# Mutations in a nanobody directed at a methyltransferase DNA-binding domain

The nanobody covers a surface of helices and neighboring loops, where arginines lie among aromatic and small residues. This surface belongs to a methylated-DNA-[protein]-cysteine S-methyltransferase DNA binding domain-containing protein from Actinomycetes. Nothing here is measured experimentally: all structures and binding effects are computational predictions.

Target sequence: MDSVTDRVVEVVDSIPEGRVMTYGAVARVAGTGARAVGRVLHDGGHDIPWWRVVDAGGRPYGAATEYVRKRFLEESTPLDVDRRGTVVNLATASWSPDERHA

Starting nanobody sequence: QVQLVESGGGLVQPGGSLRLSCAASGRTSDDEDAYEMAWFRQAPGQGLEAVATINLFFGSTYYADSVKGRFTISRDNSKNTLYLQMNSLRAEDTAVYYCAAYNIFDGGRIYWGQGTLVTVSS

Predicted structure:
């Protein structure tokens, strides 16, 4: 697991259903920058739960799509409403790999 | 640090068009696309309403139902300017329009412009 892409993919793949990480949180665990995390997810080609990565306000990649909304409902991801619509409740849904063994 | 200046507001007849501009400064060249930018509006006696947003990193856009098909948000990368093209204007579009910007990666504060008035009246 030497490339930035491989490290980001491993971190994102570990995020449980109903939980999320911010780009910055993924970046800190993967040893990279938040923009590099965004680019890995934007470039695609990985079978990972990319919708579980959100911006600092709780807005997911592709937030307007029915697919992302359906995934959040299926996974019981805690949601809030802000002035731009539905976002993830970060206080409740934020996760880190340190919780993996708790 | 981020400064936003709106322009292009004015008086227009129903069915007319206006193009609003928002000049952004204070972002670095390798940080410019880390923002979500938006147009909000406030009609007299009303709260703020989100009109249109664009995520500059991912390219996705969102529109309020009341403006879908009539308004288009866009950006001129070479000039650091956000646009709102408003077509088929209606009296209910009368409002002060505000540009806003928010960095999606670092969770910083929302930056606001001063606003530009759009009046749609015969």
């Amino acid at each position: 697991m030497d490339s930035v892409t491989d490290r980001v993919v491993e971190v994102v793949d570990s995020i449980p259903e109903g939980r999320v990480m911010t780009y910055g949180a993924v970046a800190r665990v993967a040893g990279t920058g938040a923009r590099a995390v965004g680019r890995v997810l934007h470039d695609g080609g990985h079978d990972i739960p990319w919708w579980r990565v959100v911006d600092a306000g709780g807005r997911p990649y592709g937030a307007a799509t029915e697919y992302v909304r359906k995934r959040f409902l299926e996974e019981s991801t805690p949601l809030d409403v802000d002035r731009r619509g539905t976002v993830v409740n970060l206080a409740t849904a934020s996760w880190s790999p340190d919780e993996r063994h708790a | 640090q981020v400064q936003l200046v709106e322009s292009g507001g004015g008086l227009v007849q129903p069915g007319g068009s206006l193009r609003l501009s928002c000049a952004a400064s204070g972002r670095t060249s390798d940080d410019e696309d880390a923002y979500e930018m938006a147009w909000f509006r406030q009609a007299p006696g009303q709260g703020l309403e989100a009109v249109a947003t664009i995520n500059l990193f991912f390219g996705s856009t969102y529109y309020a139902d009341s403006v879908k098909g009539r308004f288009t948000i866009s950006r001129d990368n070479s000039k650091n300017t956000l646009y709102l093209q408003m077509n088929s204007l209606r009296a209910e579009d009368t409002a002060v329009y505000y540009c806003a910007a928010y960095n999606i990666f670092d969770g910083g504060r929302i930056y606001w412009g001063q606003g530009t008035l759009v009046t749609v009246s015969s």

Residues are numbered sequentially along each chain, with no antibody numbering scheme. Each mutant is made from and compared with the parent sequence, meaning the best design up to that point.

## Histidine in place of Tyr62

Tyr62, in the binder's CDR2, rests against target Ala64. No appreciable effect on affinity is expected from histidine here, and the parent sequence stands. His62 keeps the Ala64 contact, suggesting that either ring can supply it. A hydrogen bond from binder Tyr102 to target Asp55 disappears at no evident cost.

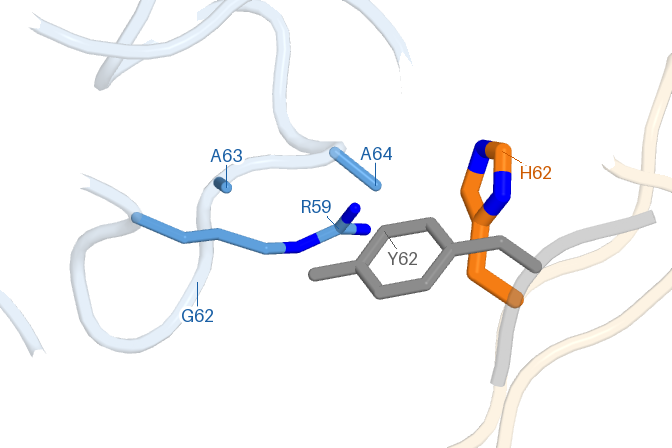
Histidine in place of Tyr62, with the old side chain in gray, the new one in orange, and target Arg59, Gly62, Ala63 and Ala64 in blue. Dashes in these pictures mark polar contacts in a single prediction; the text goes by what most predictions agree on, which may be fewer bonds.

## Arginine in place of Phe105

Phe105 of CDR3 lies against the target's helical residues Tyr23, Ala34 and Arg35. Arginine is predicted to be unfavorable for binding and is not kept. The mutant cannot be placed reliably on the target, but it probably loses ring packing while bringing a positive charge close to Arg35.

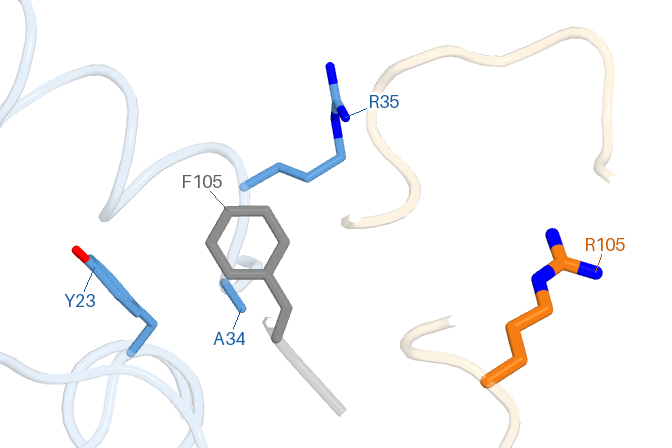
Arginine in place of Phe105, overlaid on the parent's pose beside target Tyr23, Ala34 and Arg35.

## Histidine in place of Phe105, phenylalanine in place of Asp106

This mutant changes the same Phe105 together with its CDR3 neighbor Asp106, which only grazes target Ala56. The prediction for the pair is that binding goes down, so both are dropped. No dependable complex emerges. Histidine may be too small and polar to replace the phenyl ring, although the two mutations cannot be judged separately.

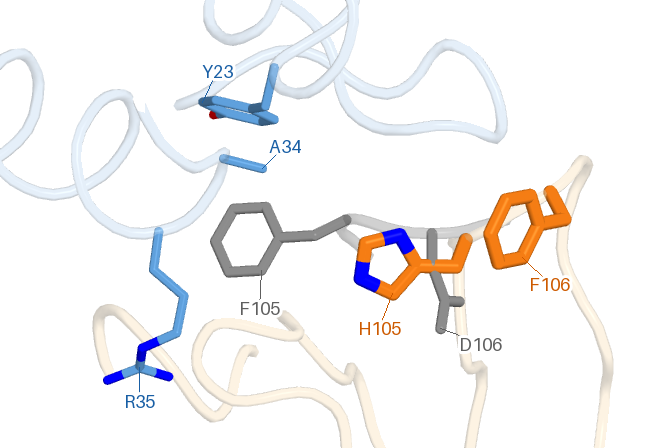
Histidine in place of Phe105 and phenylalanine in place of Asp106, overlaid on the parent's pose beside target Tyr23, Ala34 and Arg35.

## Asparagine in place of Tyr102

Tyr102 of CDR3 lies against target Asp55 and Arg84, and hydrogen-bonds to Asp55 and the backbone of target Gly57. The asparagine mutant is computed to bind less tightly than the parent sequence and is set aside. Its placement is uncertain. Asparagine can form hydrogen bonds, but it is probably too short to span these loop residues.

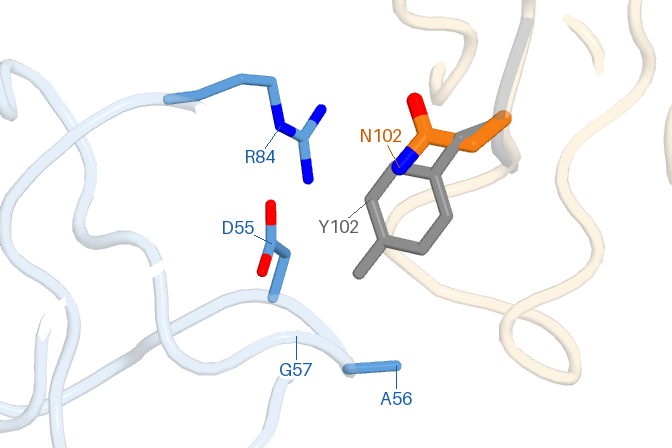
Asparagine in place of Tyr102, overlaid on the parent's pose beside target Asp55, Ala56, Gly57 and Arg84.

## Asparagine in place of Phe58, leucine in place of Ile110

Phe58 of CDR2 nestles among target Tyr23, Gly38, His42 and Tyr61, whereas Ile110 of CDR3 makes no lasting target contact. The predicted effect on affinity is detrimental, and neither mutation is retained. The bound geometry is unresolved. Loss of a ring from this largely aromatic patch is the likelier cause, though the leucine is not tested alone.

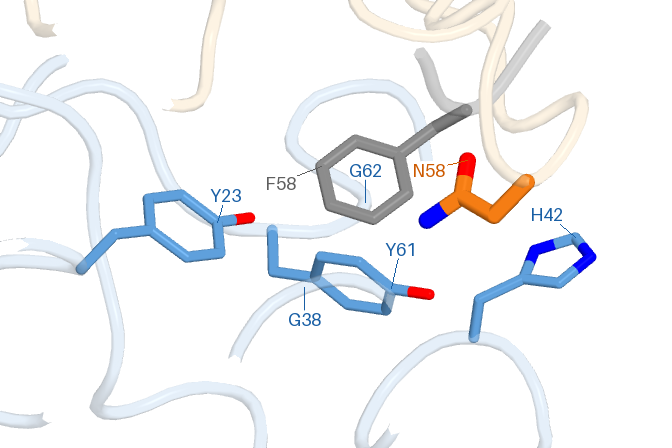
Asparagine in place of Phe58, with target Tyr23, Gly38, His42, Tyr61 and Gly62.

## Glutamate in place of Tyr62, threonine in place of Arg109

Binder Tyr62 touches target Ala64, and Arg109 of CDR3 has no steady partner on the target. Together the mutations are predicted to be strongly favorable for binding, and this mutant becomes the parent sequence.

Glu62 still rests on Ala64, and adds a hydrogen bond to its backbone and a salt bridge with target Arg59. Thr109 finds no steady partner either, and binder Tyr102 loses its hydrogen bond to target Asp55. The new Glu62 contacts offer the most direct explanation, but both mutations make the binder more negative, which may suit an arginine-rich surface.

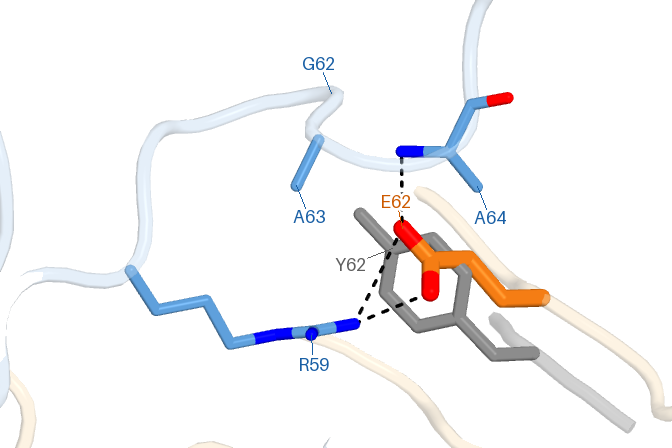
Glutamate in place of Tyr62, with target Arg59, Gly62, Ala63 and Ala64.

## Isoleucine in place of Tyr102

In the new parent sequence, Tyr102 hydrogen-bonds to the backbone of target Gly57 and leans on target Arg84. With isoleucine, predicted binding is sharply down, so tyrosine stays. The model gives no trustworthy arrangement. Isoleucine has neither a flat ring nor a hydroxyl, which suggests that hydrophobic bulk alone is insufficient.

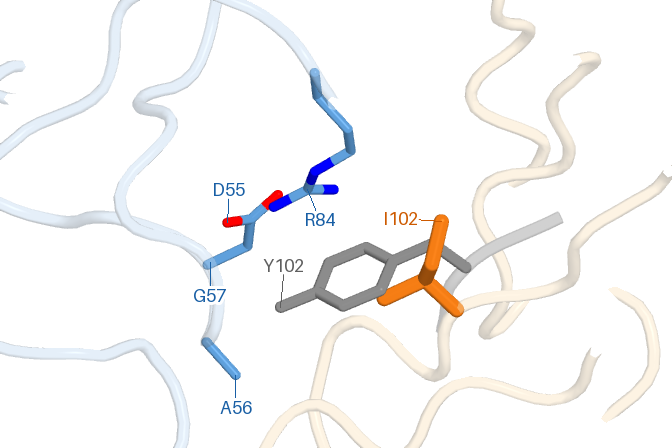
Isoleucine in place of Tyr102, with target Asp55, Ala56, Gly57 and Arg84.

## Serine in place of Tyr102

Serine replaces the same binder tyrosine, which spans target Gly57 and Arg84. This mutant is expected to bind far less tightly than the parent sequence and is discarded. Ser102 hydrogen-bonds to Arg84, and binder Ile104 gains contact with target Tyr23, but the Gly57 bond and ring packing are gone. A hydroxyl on so short a side chain apparently cannot compensate.

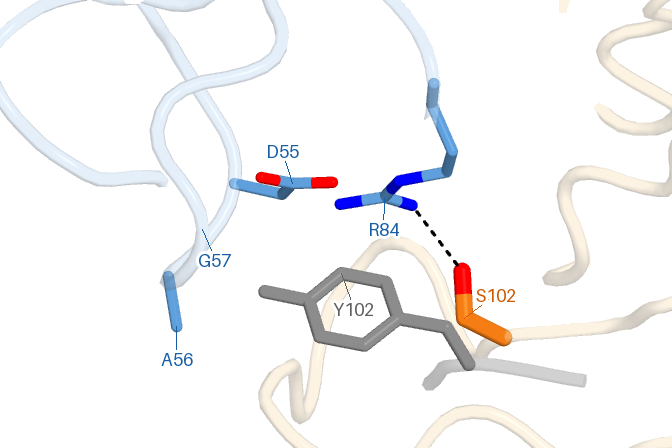
Serine in place of Tyr102, with target Asp55, Ala56, Gly57 and Arg84.

## Tyrosine in place of Glu62

Binder Glu62 pairs with target Arg59 and contacts target Ala64, and this mutant restores the starting tyrosine while keeping Thr109. The computed effect on affinity is detrimental, so glutamate remains.

Tyr62 touches Ala64 but forms neither the salt bridge nor the backbone hydrogen bond. Elsewhere, binder Tyr102 regains its bond to target Asp55, and binder Glu36 no longer sits close to that like charge, yet these changes do not make up the difference. The comparison isolates a contribution from Glu62 without excluding one from Thr109.

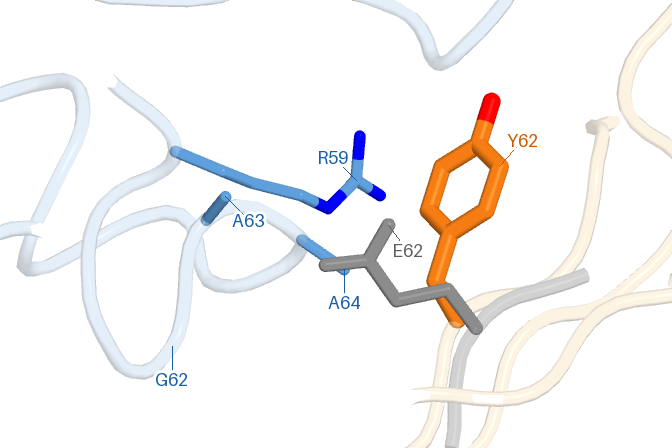
Tyrosine in place of Glu62, with target Arg59, Gly62, Ala63 and Ala64.

## Glutamine in place of Phe57

Phe57 of CDR2 lies along a target helix at Arg35, Gly38 and Arg39. Glutamine is predicted to be strongly unfavorable for binding and is not adopted. No reliable binding mode is found. Glycine probably leaves a shallow space between the arginines that a flat ring fills better than a flexible amide.

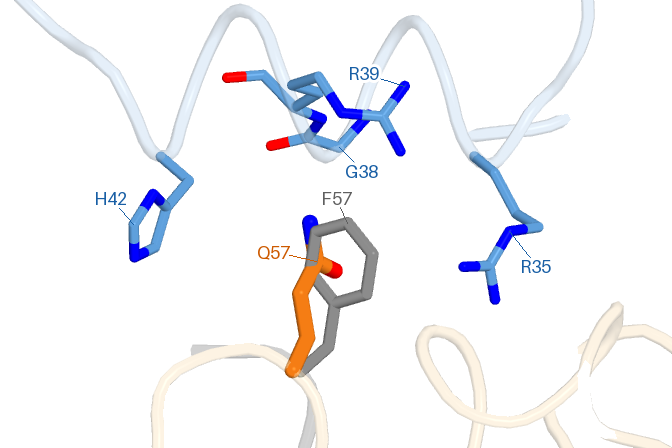
Glutamine in place of Phe57, overlaid on the parent's pose beside target Arg35, Gly38, Arg39 and His42.

## Tyrosine in place of Glu62, threonine in place of Tyr102

Binder Glu62 engages target Arg59 and Ala64, while binder Tyr102 engages target Gly57 and Arg84. For the double mutant, modelled binding falls steeply, and the parent sequence is unchanged. The new contacts cannot be assigned with confidence. The result agrees with the separate losses of Glu62 and Tyr102, though each mutation's share is unknown.

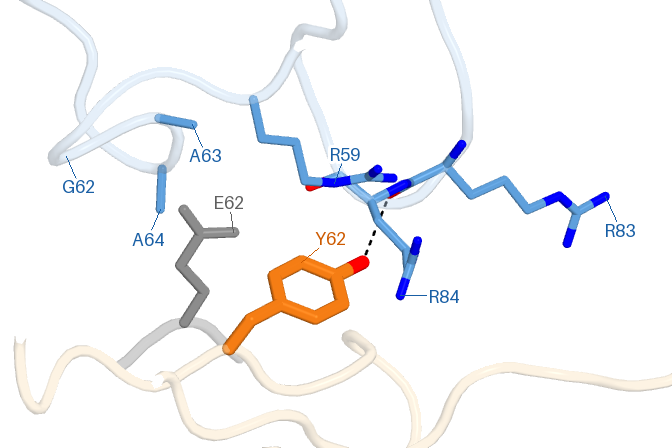
Tyrosine in place of Glu62, with target Arg59, Gly62, Ala63, Ala64, Arg83 and Arg84.

## Methionine in place of Phe58, glutamate in place of Ile104

Binder Phe58 occupies the patch around target Tyr23, His42 and Tyr61. Ile104 of CDR3 rests against target Asp55 and shares a backbone-to-backbone hydrogen bond with target Ala56. The mutant is predicted to bind far less tightly than the parent sequence and is not kept. Its position on the target is uncertain. Methionine may fit the patch poorly, glutamate may be repelled by Asp55, or both.

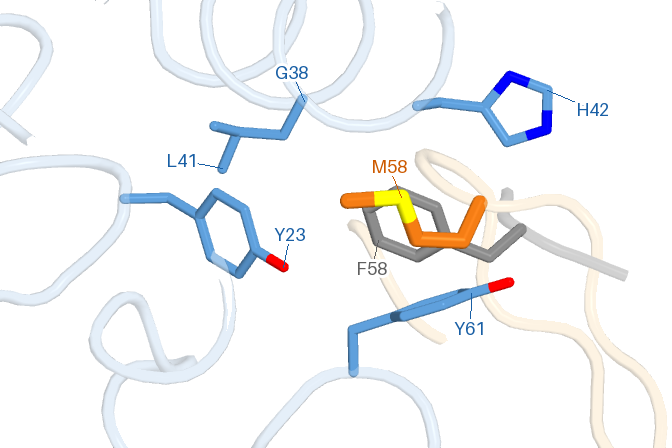
Methionine in place of Phe58, with target Tyr23, Gly38, Leu41, His42 and Tyr61.

## Threonine in place of Ile110

Ile110 of CDR3 has no persistent contact with the target. The predicted effect of threonine on affinity is beneficial, and the mutation joins the parent sequence. Thr110 likewise has no steady target partner, so contacts do not explain the gain. An influence on the shape of CDR3 is possible.

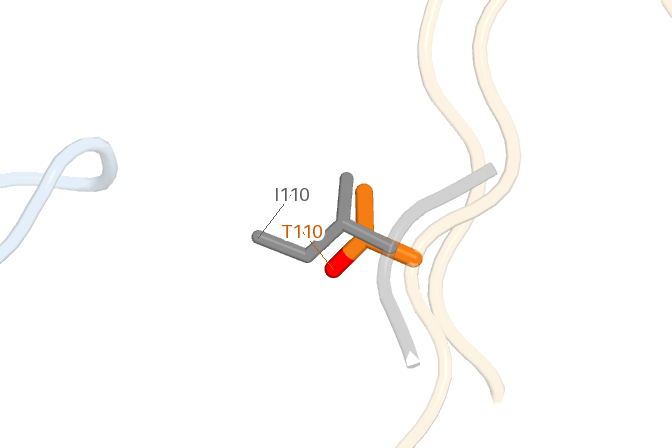
Threonine in place of Ile110, with no target residue near enough to be drawn.

## Glutamate in place of Tyr102

Binder Tyr102 still bonds to the backbone of target Gly57 and lies against target Arg84. Glutamate is computed to be unfavorable for binding, and tyrosine is retained.

Glu102 forms a salt bridge with Arg84 but lacks the Gly57 bond. Packing also shifts: binder Ile104 trades target Asp55 for Tyr23, binder Trp112 meets target Arg83, and binder Glu36 no longer lies against target Arg59. A complementary charge seems to be worth less here than tyrosine's shape and reach.

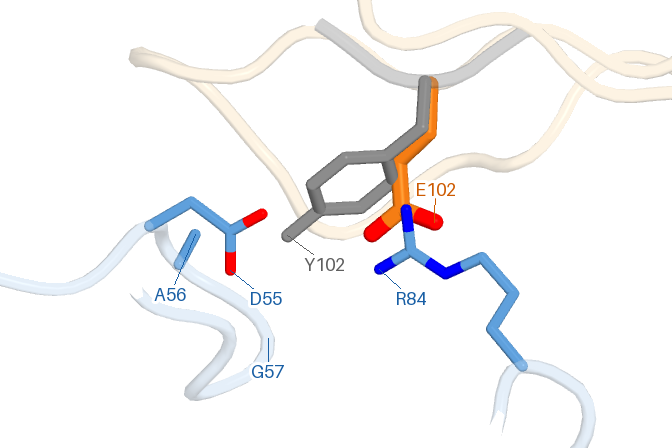
Glutamate in place of Tyr102, with target Asp55, Ala56, Gly57 and Arg84.

## Leucine in place of Glu36, tyrosine in place of Thr61

Glu36 of CDR1 forms a salt bridge with target Arg59 while sitting near the like charge of target Asp55. Thr61 of CDR2 makes no stable target contact. Predicted binding goes down with this pair, and neither is carried forward.

Leu36 only brushes Asp55 and Arg59, and the binder's new Tyr61 finds no steady partner. Binder Glu49 gains a salt bridge with target Arg84, but binder Phe40 leaves target Arg83, and Tyr102 exchanges its contacts with target Gly57 and Arg84 for a bond to Asp55. Losing the Arg59 bridge plausibly outweighs any relief from repulsion, although the mutation of Thr61 may also contribute.

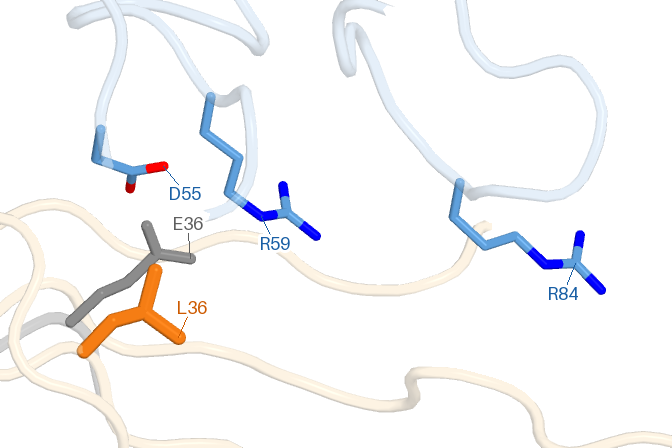
Leucine in place of Glu36, with target Asp55, Arg59 and Arg84.

## Asparagine in place of Asp31, glutamate in place of Asp106

Asp31 of CDR1 lightly touches target Arg35, and Asp106 of CDR3 grazes target Ala56. This mutant is predicted to bind more tightly than the parent sequence, and both mutations are kept. Asn31 and Glu106 make the same marginal contacts as before, which leaves the gain unexplained and attributable to neither alone.

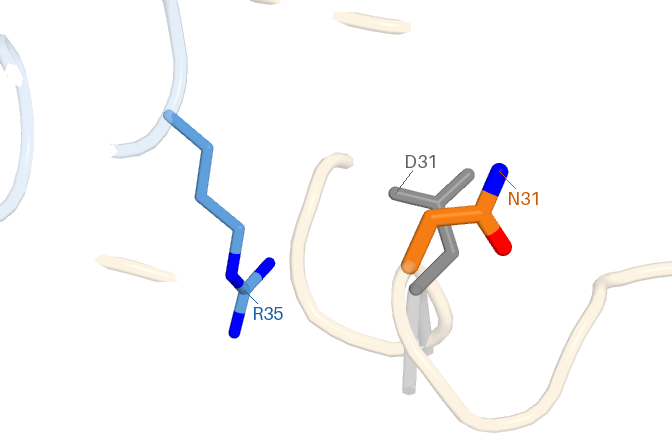
Asparagine in place of Asp31, with target Arg35.

## The resulting design

The best design overall carries Asn31, Glu62, Glu106, Thr109 and Thr110. It is predicted to bind far better than the starting nanobody, and its interface is modelled with confidence.

Final sequence: QVQLVESGGGLVQPGGSLRLSCAASGRTSDNEDAYEMAWFRQAPGQGLEAVATINLFFGSTEYADSVKGRFTISRDNSKNTLYLQMNSLRAEDTAVYYCAAYNIFEGGTTYWGQGTLVTVSS

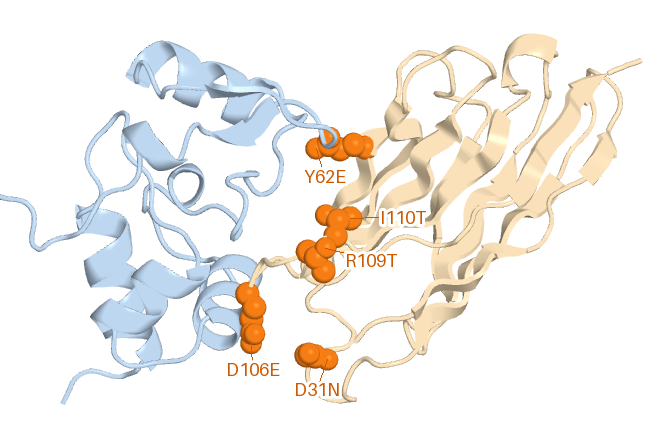
The whole final complex, with the target in pale blue, the binder in pale orange, and side chains that differ from the start as orange spheres.

## What the target asks of a binder

On the target's helices, the predictions favor phenylalanine at binder positions 57, 58 and 105, although the evidence for position 58 comes only from double mutants. On its loops, they favor tyrosine at binder position 102, reaching target Gly57 and Arg84, with binder Ile104 alongside bonding to the backbone of target Ala56.

Acidic binder residues complement the target's arginines: Asp33 pairs with Arg35, Glu36 with Arg59 and Arg84, and Glu62 with Arg59. Of these, only Glu62 is tested in isolation. Mutations with little or no target contact, such as threonine at position 110, can also improve predicted binding.

The predictions argue against removing the acids that face target Arg59, against placing a positive charge beside target Arg35 and, more tentatively, against an acid at binder position 104. They also disfavor replacing Tyr102 or the three phenylalanines with polar or aliphatic side chains, even when, as at position 102, the replacement gains a salt bridge.